Engineer: How does a small helical binder cover exposed hydrophobic side chains while accommodating the charges around them? That is the problem at this site on a type 11 methyltransferase from Desulfonatronovibrionaceae.

The target is: MVNNLYNLIISDVTRLCYKNCMNYYPDNSVILDVGIGNGVMLKKNHELIKKKNLQITGLDINKYYLEHCRKLINAYDLQDQVQVLHQSVTTYDPPHEGYFDYVFFGMSFMLMEDQKAVLDRAKKWVKPDGEVIFFQTMFKNRSKFMEFVKPRLKFITTVDFGKVTYENDFYALLNEENLSPCKDMLLKKNVFKGECRMIVTQPEQSVGS

The starting binder is: GPPKDLKYNMDNKEDRKKAHEVIKEELKEEFDEFLKIQKKENDEEEFQKIKKIGKEELDLLIEFLKKYVQ

Modelled complex:
């Protein structure tokens, strides 16, 4: 169990993350889950996935995480509703543009090198009235030390924490990418004054839908 | 750089304590490197402000990670 520290750190946050997004999804939603991880969300939510008739495509670059996901898909009889793909969001292609009701970044967006390019892709993948959702920790105040150390934590802990996401930088990126926030929910604060938030956005339209 | 191997069984309480001590010492080494960089780039007054804030954040980070390895 090489990644036990990651599972311990992420377990509470993952539970909070998927509790909120699974309750948010309408029945019959078609969802892309970017960075689905090792399938802890499937173990917790398989009954709700069935009840709401959700269709989920999960992406992850860690093939061992996805091997565990496939075991859970089989164990809970989710083969008709959930598939997982060993692909980066940068190489994935859906069946067509506008395929998804939701594109979801659950604690995964801060790991991405080219966030603008990822959002350009996500905007093409959602339906015209679809939404791009982020669950992530954000900081209001800049910190030189946290900016230095957070990306280096993977060399110390073997767990990739990504880079620091600042609220102002994130909202500036949404504005640059023409993504309108329609919900921004504070779900938890940590001891670093990081805010664990779920942000729901819609691609901006030049004409009403 | 290559990831540091965790040679500890995280299901074992004593190994979790040992892992946290290693993580704590490595974080202190990263903080020392951070300070070397900041001392070069800033005057003494600004350096002392950065050092004070950074030490507080280091202590919080150590405590945060202790929660998950204990």
């Amino acid at each position: 169990m090489v990644n036990n520290l990651y599972n311990l750190i992420i377990s509470d946050v993952t539970r909070l993350c998927y509790k909120n997004c699974m309750n948010y999804y309408p029945d019959n939603s078609v969802i892309l889950d970017v960075g689905i991880g090792n399938g802890v969300m499937l173990k917790k939510n398989h009954e709700l996935i069935k009840k709401k008739n959700l269709q989920i495509t999960g992406l992850d670059i860690n093939k061992y995480y996805l091997e565990h996901c496939r075991k859970l898909i089989n164990a809970y009889d989710l083969q008709d509703q959930v598939q997982v793909l060993h692909q980066s969001v940068t190489t994935y292609d859906p069946p067509h543009e506008g395929y998804f009701d939701y594109v979801f970044f659950g604690m995964s967006f801060m790991l991405m090198e080219d966030q603008k390019a990822v959002l350009d892709r996500a905007k093409k993948w959602v339906k015209p009235d679809g939404e791009v959702i982020f669950f992530q920790t954000m900081f209001k105040n800049r910190s030189k030390f946290m900016e230095f150390v957070k990306p280096r934590l993977k060399f110390i802990t073997t767990v990739d924490f990504g880079k620091v996401t600042y609220e102002n930088d994130f909202y500036a990126l949404l504005n640059e990418e023409n993504l309108s926030p329609c919900k921004d929910m504070l779900l938890k604060k940590n001891v670093f004054k990081g805010e664990c938030r779920m942000i729901v956005t819609q691609p901006e339209q030049s004409v009403g839908s | 750089g290559p990831p540091k191997d965790l040679k500890y069984n995280m299901d074992n309480k004593e190994d979790r304590k040992k892992a946290h001590e290693v993580i704590k010492e490595e974080l202190k080494e990263e903080f020392d490197e951070f300070l070397k960089i900041q001392k070069k780039e800033n005057d003494e007054e600004e350096f002392q402000k950065i050092k004070k804030i950074g030490k507080e954040e280091l202590d919080l980070l150590i405590e945060f990670l202790k929660k998950y390895v204990q």

Analyst: Every structure and binding effect here is computed, and none is measured. The binder's first helix lies against target F145, F148 and I156, while its second reaches L8, I9, V149 and F192. Each candidate is compared with the parent, the best design so far, and its mutations carry forward only if it comes out ahead.

Engineer: What does E57->D + Y68->K do in the second helix?

Analyst: It is computed to be strongly unfavorable. In the parent, E57 hydrogen-bonds to target S143 and Y68 rests on target L8 and I9. The candidate has no reliable placement. Shortening the acid or removing the ring could be responsible, and this pair cannot separate them.

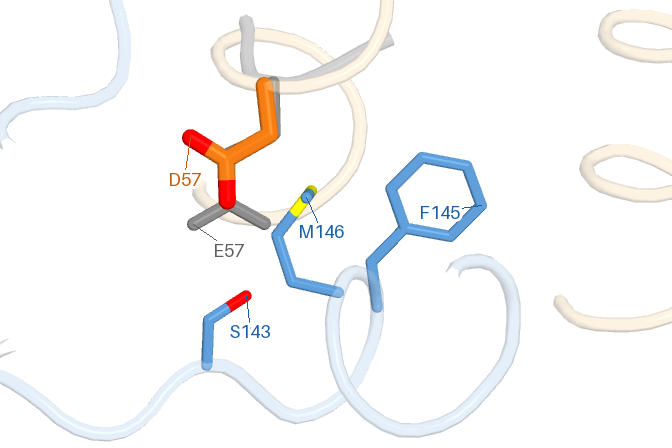
E57->D, overlaid on the parent's pose near target S143, F145 and M146, with the old side chain gray, the new orange and target residues blue. Throughout, dashed lines are the polar contacts of just the one model drawn; the text follows the consensus of the predictions, so the two can differ.

Engineer: And L65->F, on the same helix?

Analyst: It is expected to enhance affinity greatly, and becomes the parent. L65 only grazes target I9, T157 and F161, whereas F65 sits firmly against them and L153. The larger ring probably fills a hydrophobic hollow that leucine leaves partly empty.

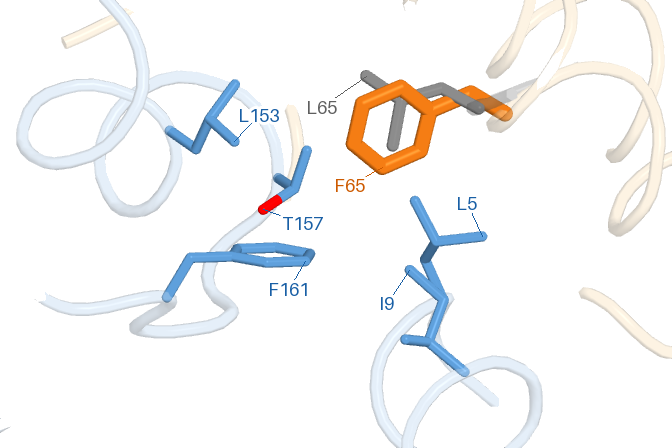
L65->F among target I9, L153, T157 and F161.

Engineer: What about K4->L, in the N-terminal loop?

Analyst: It comes out level in the prediction. K4 skims target F155 and T158, and leucine skims I156, T157 and T158. Neither seems buried enough to matter.

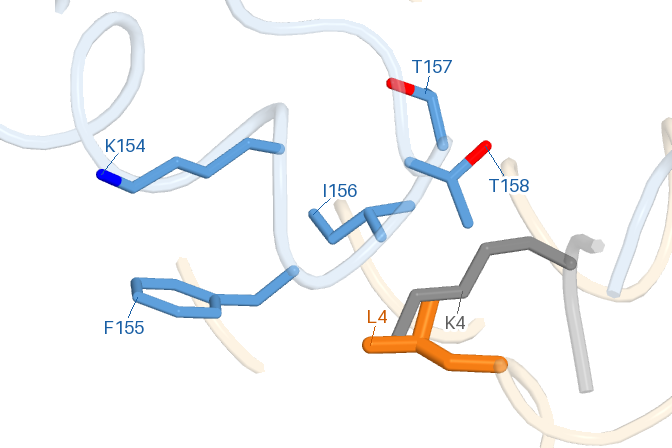
K4->L near target F155, I156, T157 and T158.

Engineer: How does L60->E + K67->R fare in the second helix?

Analyst: It is computed to be neutral. Position 60 trades hydrophobic contact with target V191 and F192 for a salt bridge to K193. R67 loses lysine's bridge to target D12 and remains near the positive K188, while binder M10 leaves target L5. Gains and losses may cancel.

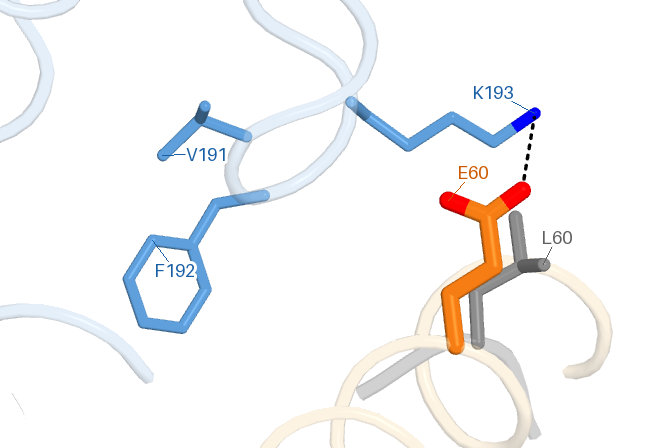
L60->E beside target V191, F192 and K193.

Engineer: And M10->E, in the loop?

Analyst: It is expected to be a much weaker binder. M10 nestles against target N4, L5 and L8, and with glutamate no dependable pose emerges. Putting a charge against those leucines probably costs too much hydration.

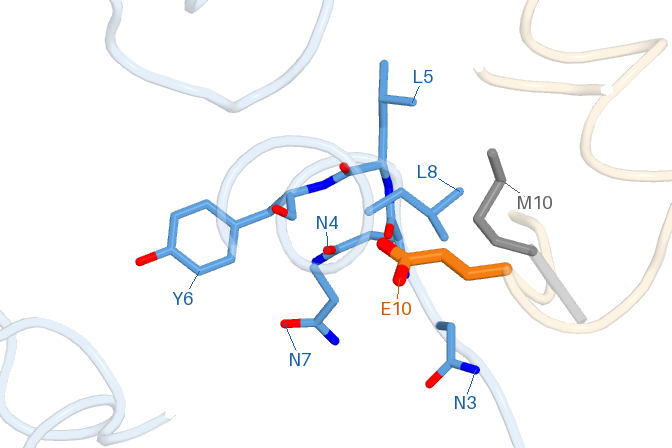
M10->E, overlaid on the parent's pose near target N4, L5 and L8.

Engineer: What happens with G54->M, in the second helix?

Analyst: It comes out far behind in the prediction. Glycine hardly reaches target F145; methionine presses against it, but binder E33 loses target F148. The added bulk may disturb how closely the helices sit on the target.

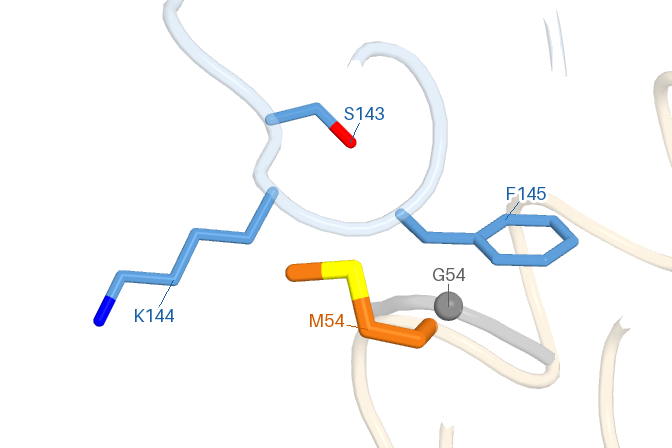
G54->M beside target S143, K144 and F145.

Engineer: What about E26->F + F65->Y, one on each helix?

Analyst: It is expected to reduce affinity. F26 keeps contact with target I156 and adds R152, but Y65 retains only I9. Binder V22 and E30 gain contacts, while I23 and L27 lose target I156 and binder F64 loses target F192. Tyrosine's hydroxyl may suit the hollow poorly, though neither mutation is isolated.

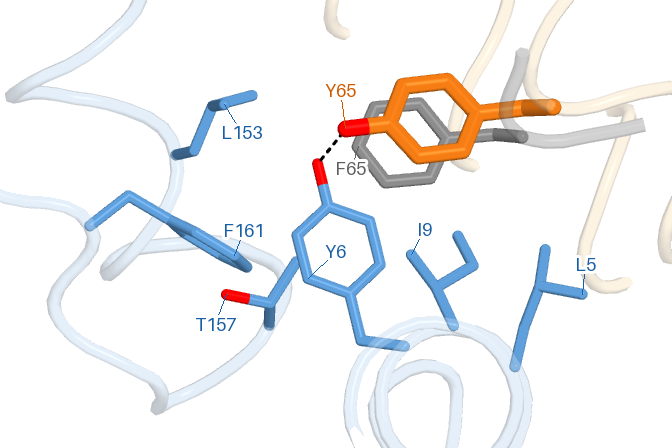
F65->Y among target I9, L153, T157 and F161.

Engineer: And E33->D + F65->H, again one per helix?

Analyst: It is computed to be highly unfavorable. The shorter D33 loosens its contact with target F148, and H65 merely brushes target I9. Binder L61 also loses target V149. A smaller, polar ring plausibly fills the hollow badly, but D33 may share the blame.

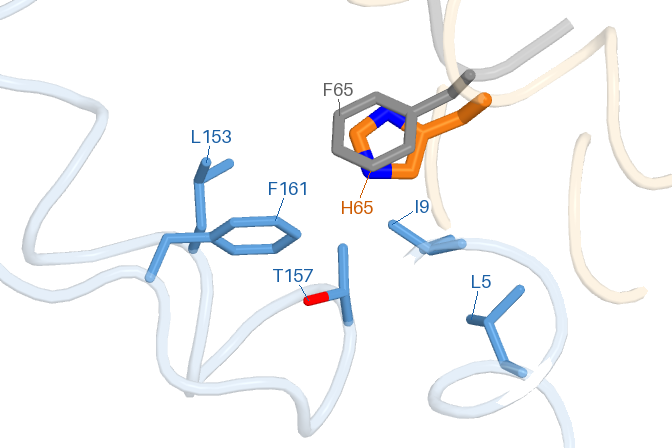
F65->H among target I9, L153, T157 and F161.

Engineer: What does E30->L do in the first helix?

Analyst: It is expected to leave affinity about unchanged. A salt bridge to target R152 gives way to nonpolar contact with F148, R152 and I156, while binder I37 loses target F148. That looks like an even exchange.

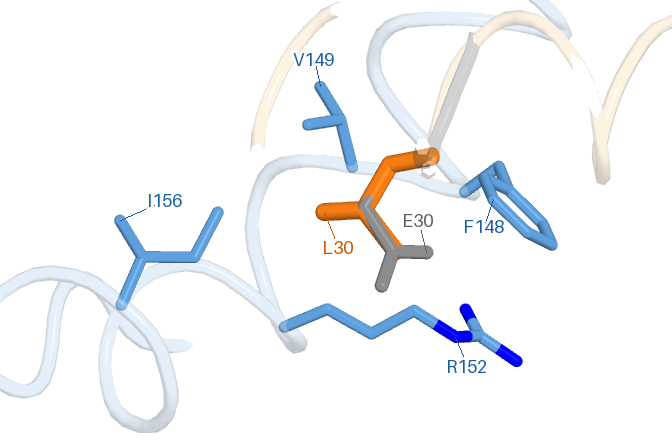
E30->L near target F148, R152 and I156.

Engineer: And E30->Y + L61->V?

Analyst: It ties with the parent in the prediction. Y30 also replaces the bridge by lying against target F148, R152 and I156. On the second helix, V61 keeps target F192 and swaps V149 for M146, and binder Y68 gains target L5. Both mutated positions appear to have some latitude.

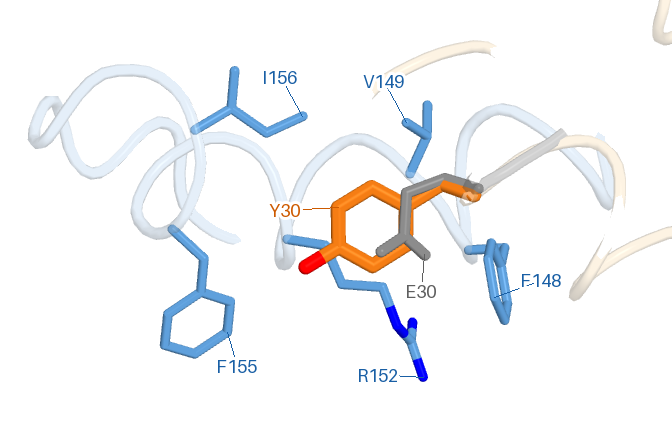
E30->Y near target F148, R152 and I156.

Engineer: How about E33->F?

Analyst: It is computed to be neutral. The ring meets target F148 as glutamate does, while binder I37 loses that contact, so it may simply displace a neighbor.

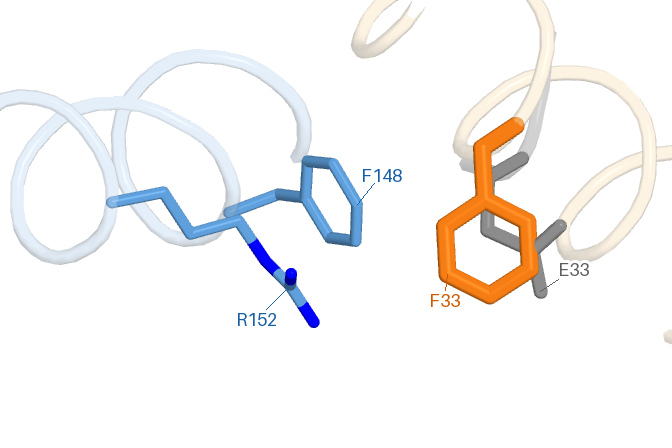
E33->F beside target F148 and R152.

Engineer: And E33->K?

Analyst: It is expected to reduce affinity sharply. E33 leans on target F148, but the lysine candidate cannot be placed with confidence. Since phenylalanine is tolerated, losing the acid is an unlikely cause. Repulsion from nearby target R152 is more plausible.

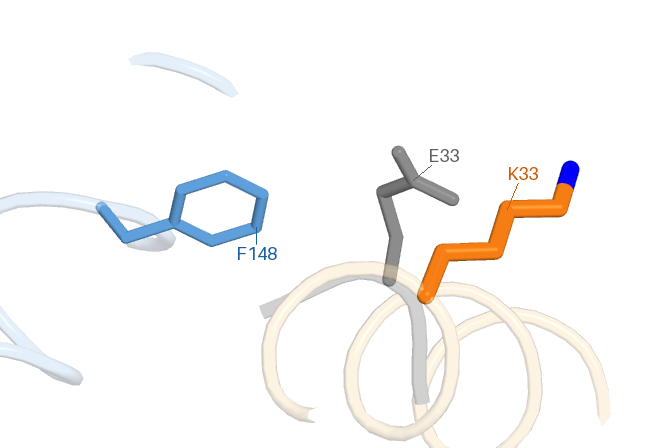
E33->K, overlaid on the parent's pose beside target F148.

Engineer: What about K4->Y + Q38->E, in the loop and first helix?

Analyst: It comes out far behind in the prediction. Both original residues make only glancing contact. Y4 hydrogen-bonds to target R152 and lies against F155, while E38 bridges to target K193. These contacts belong to a different binding pose, so they are not simple additions and do not explain the decline.

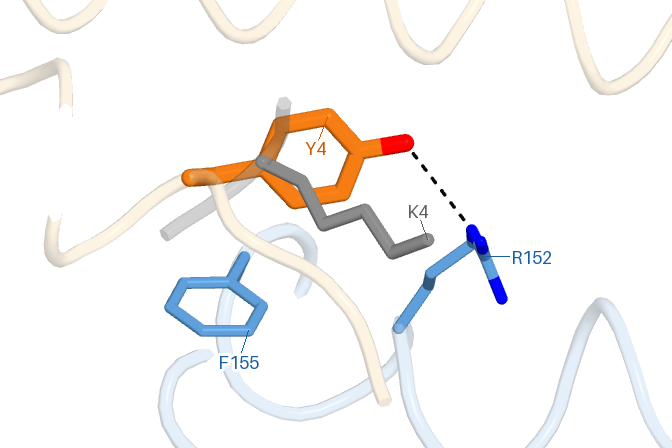
K4->Y near target R152 and F155, with the parent overlaid on the new pose.

Engineer: And K4->M?

Analyst: It is expected to be a comparable binder. Light contact with target F155 and T158 becomes light contact with N3 and T158. Like leucine, methionine seems to find no firm seat here.

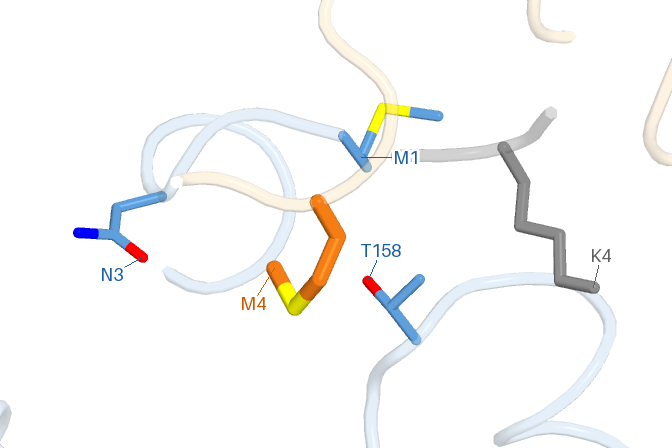
K4->M near target M1, N3 and T158, with the parent overlaid on the new pose.

Engineer: What does Y68->K do alone?

Analyst: It is computed to be favorable, and joins F65 in the parent. Tyrosine lies against target L8, I9 and D12. Lysine keeps I9 and forms a salt bridge with D12, which apparently outweighs its closeness to target K188. Binder K67 is also no longer near that like charge. This casts suspicion on E57->D in the first candidate, although that design also lacks F65.

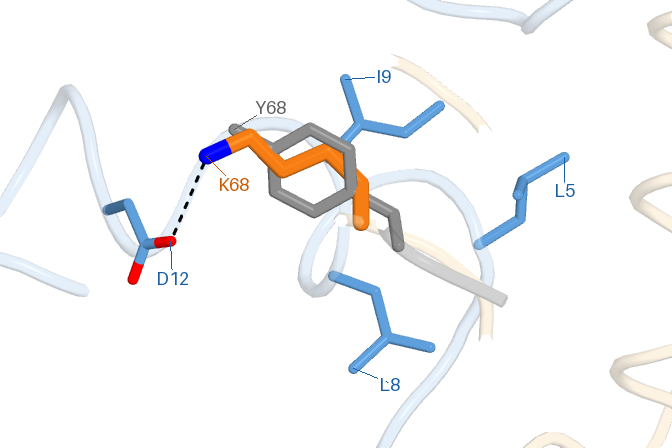
Y68->K near target L8, I9 and D12.

Engineer: How does L27->W + E56->Y fare, one on each helix?

Analyst: It is expected to be a far weaker binder. In the parent, L27 rests on target I156 and E56 bridges to target K193. The candidate has no trustworthy pose. Tryptophan may be too bulky, the lost charge may matter, or both.

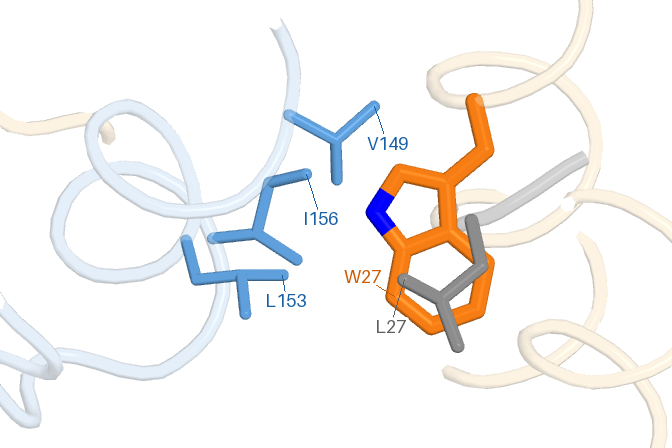
L27->W near target V149, L153 and I156.

Engineer: And D5->V + I53->E, in the loop and second helix?

Analyst: It comes out ahead in the prediction and becomes the parent. D5 has no stable contact, whereas V5 settles against target L5 and T157. Binder P3, L6 and R16 gain target F155, T158 and L8 respectively, and binder K68 is no longer close to target K188. Position 53 only grazes target K193 either way. A better-seated loop seems likely, but neither mutation can take sole credit.

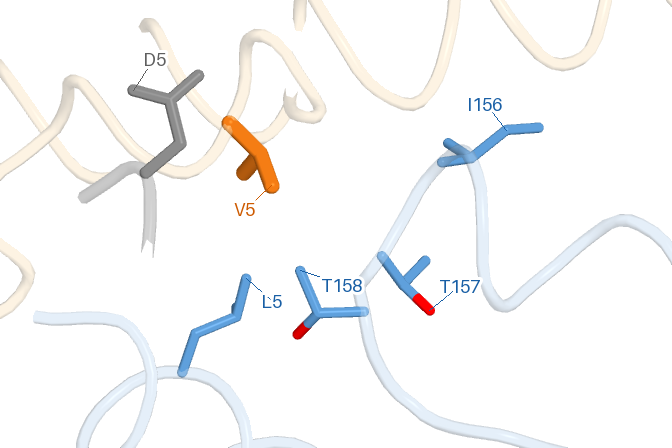
D5->V near target L5, T157 and T158, with the previous parent overlaid on the new pose.

Engineer: Which design ranks highest overall?

Analyst: The one carrying D5->V + I53->E + L65->F + Y68->K, which is expected to be a much stronger binder than the start and has a confidently predicted interface.

Its sequence is: GPPKVLKYNMDNKEDRKKAHEVIKEELKEEFDEFLKIQKKENDEEEFQKIKKEGKEELDLLIEFFKKKVQ

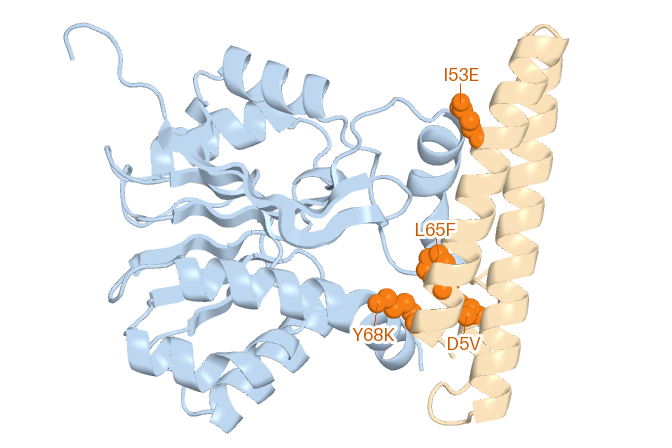
The final complex, with the target pale blue, the binder pale orange and side chains that differ from the start as orange spheres.

Engineer: So what does this target want from a binder?

Analyst: The predictions favor a fitted hydrophobic center. Phenylalanine suits binder position 65, against target I9, T157 and F161, and methionine suits position 10, against target L5 and L8. Binder I23 and L27 cover target I156; binder F31, F34 and L58 cover target F145; and binder L61 and F64 cover target F192. Valine at 5 is favored together with glutamate at 53.

Around that center, they favor matched polar partners: lysine at 68 for target D12, and probably glutamates at 56 and 57 for target K193 and S143. Positions 4, 30 and 33 accept some hydrophobic replacements without gain. The predictions argue against an acid at 10, a positive charge at 33 and bulk at 54. Less certainly, since the evidence comes from paired mutations, they also disfavor polar rings at 65 and tryptophan at 27.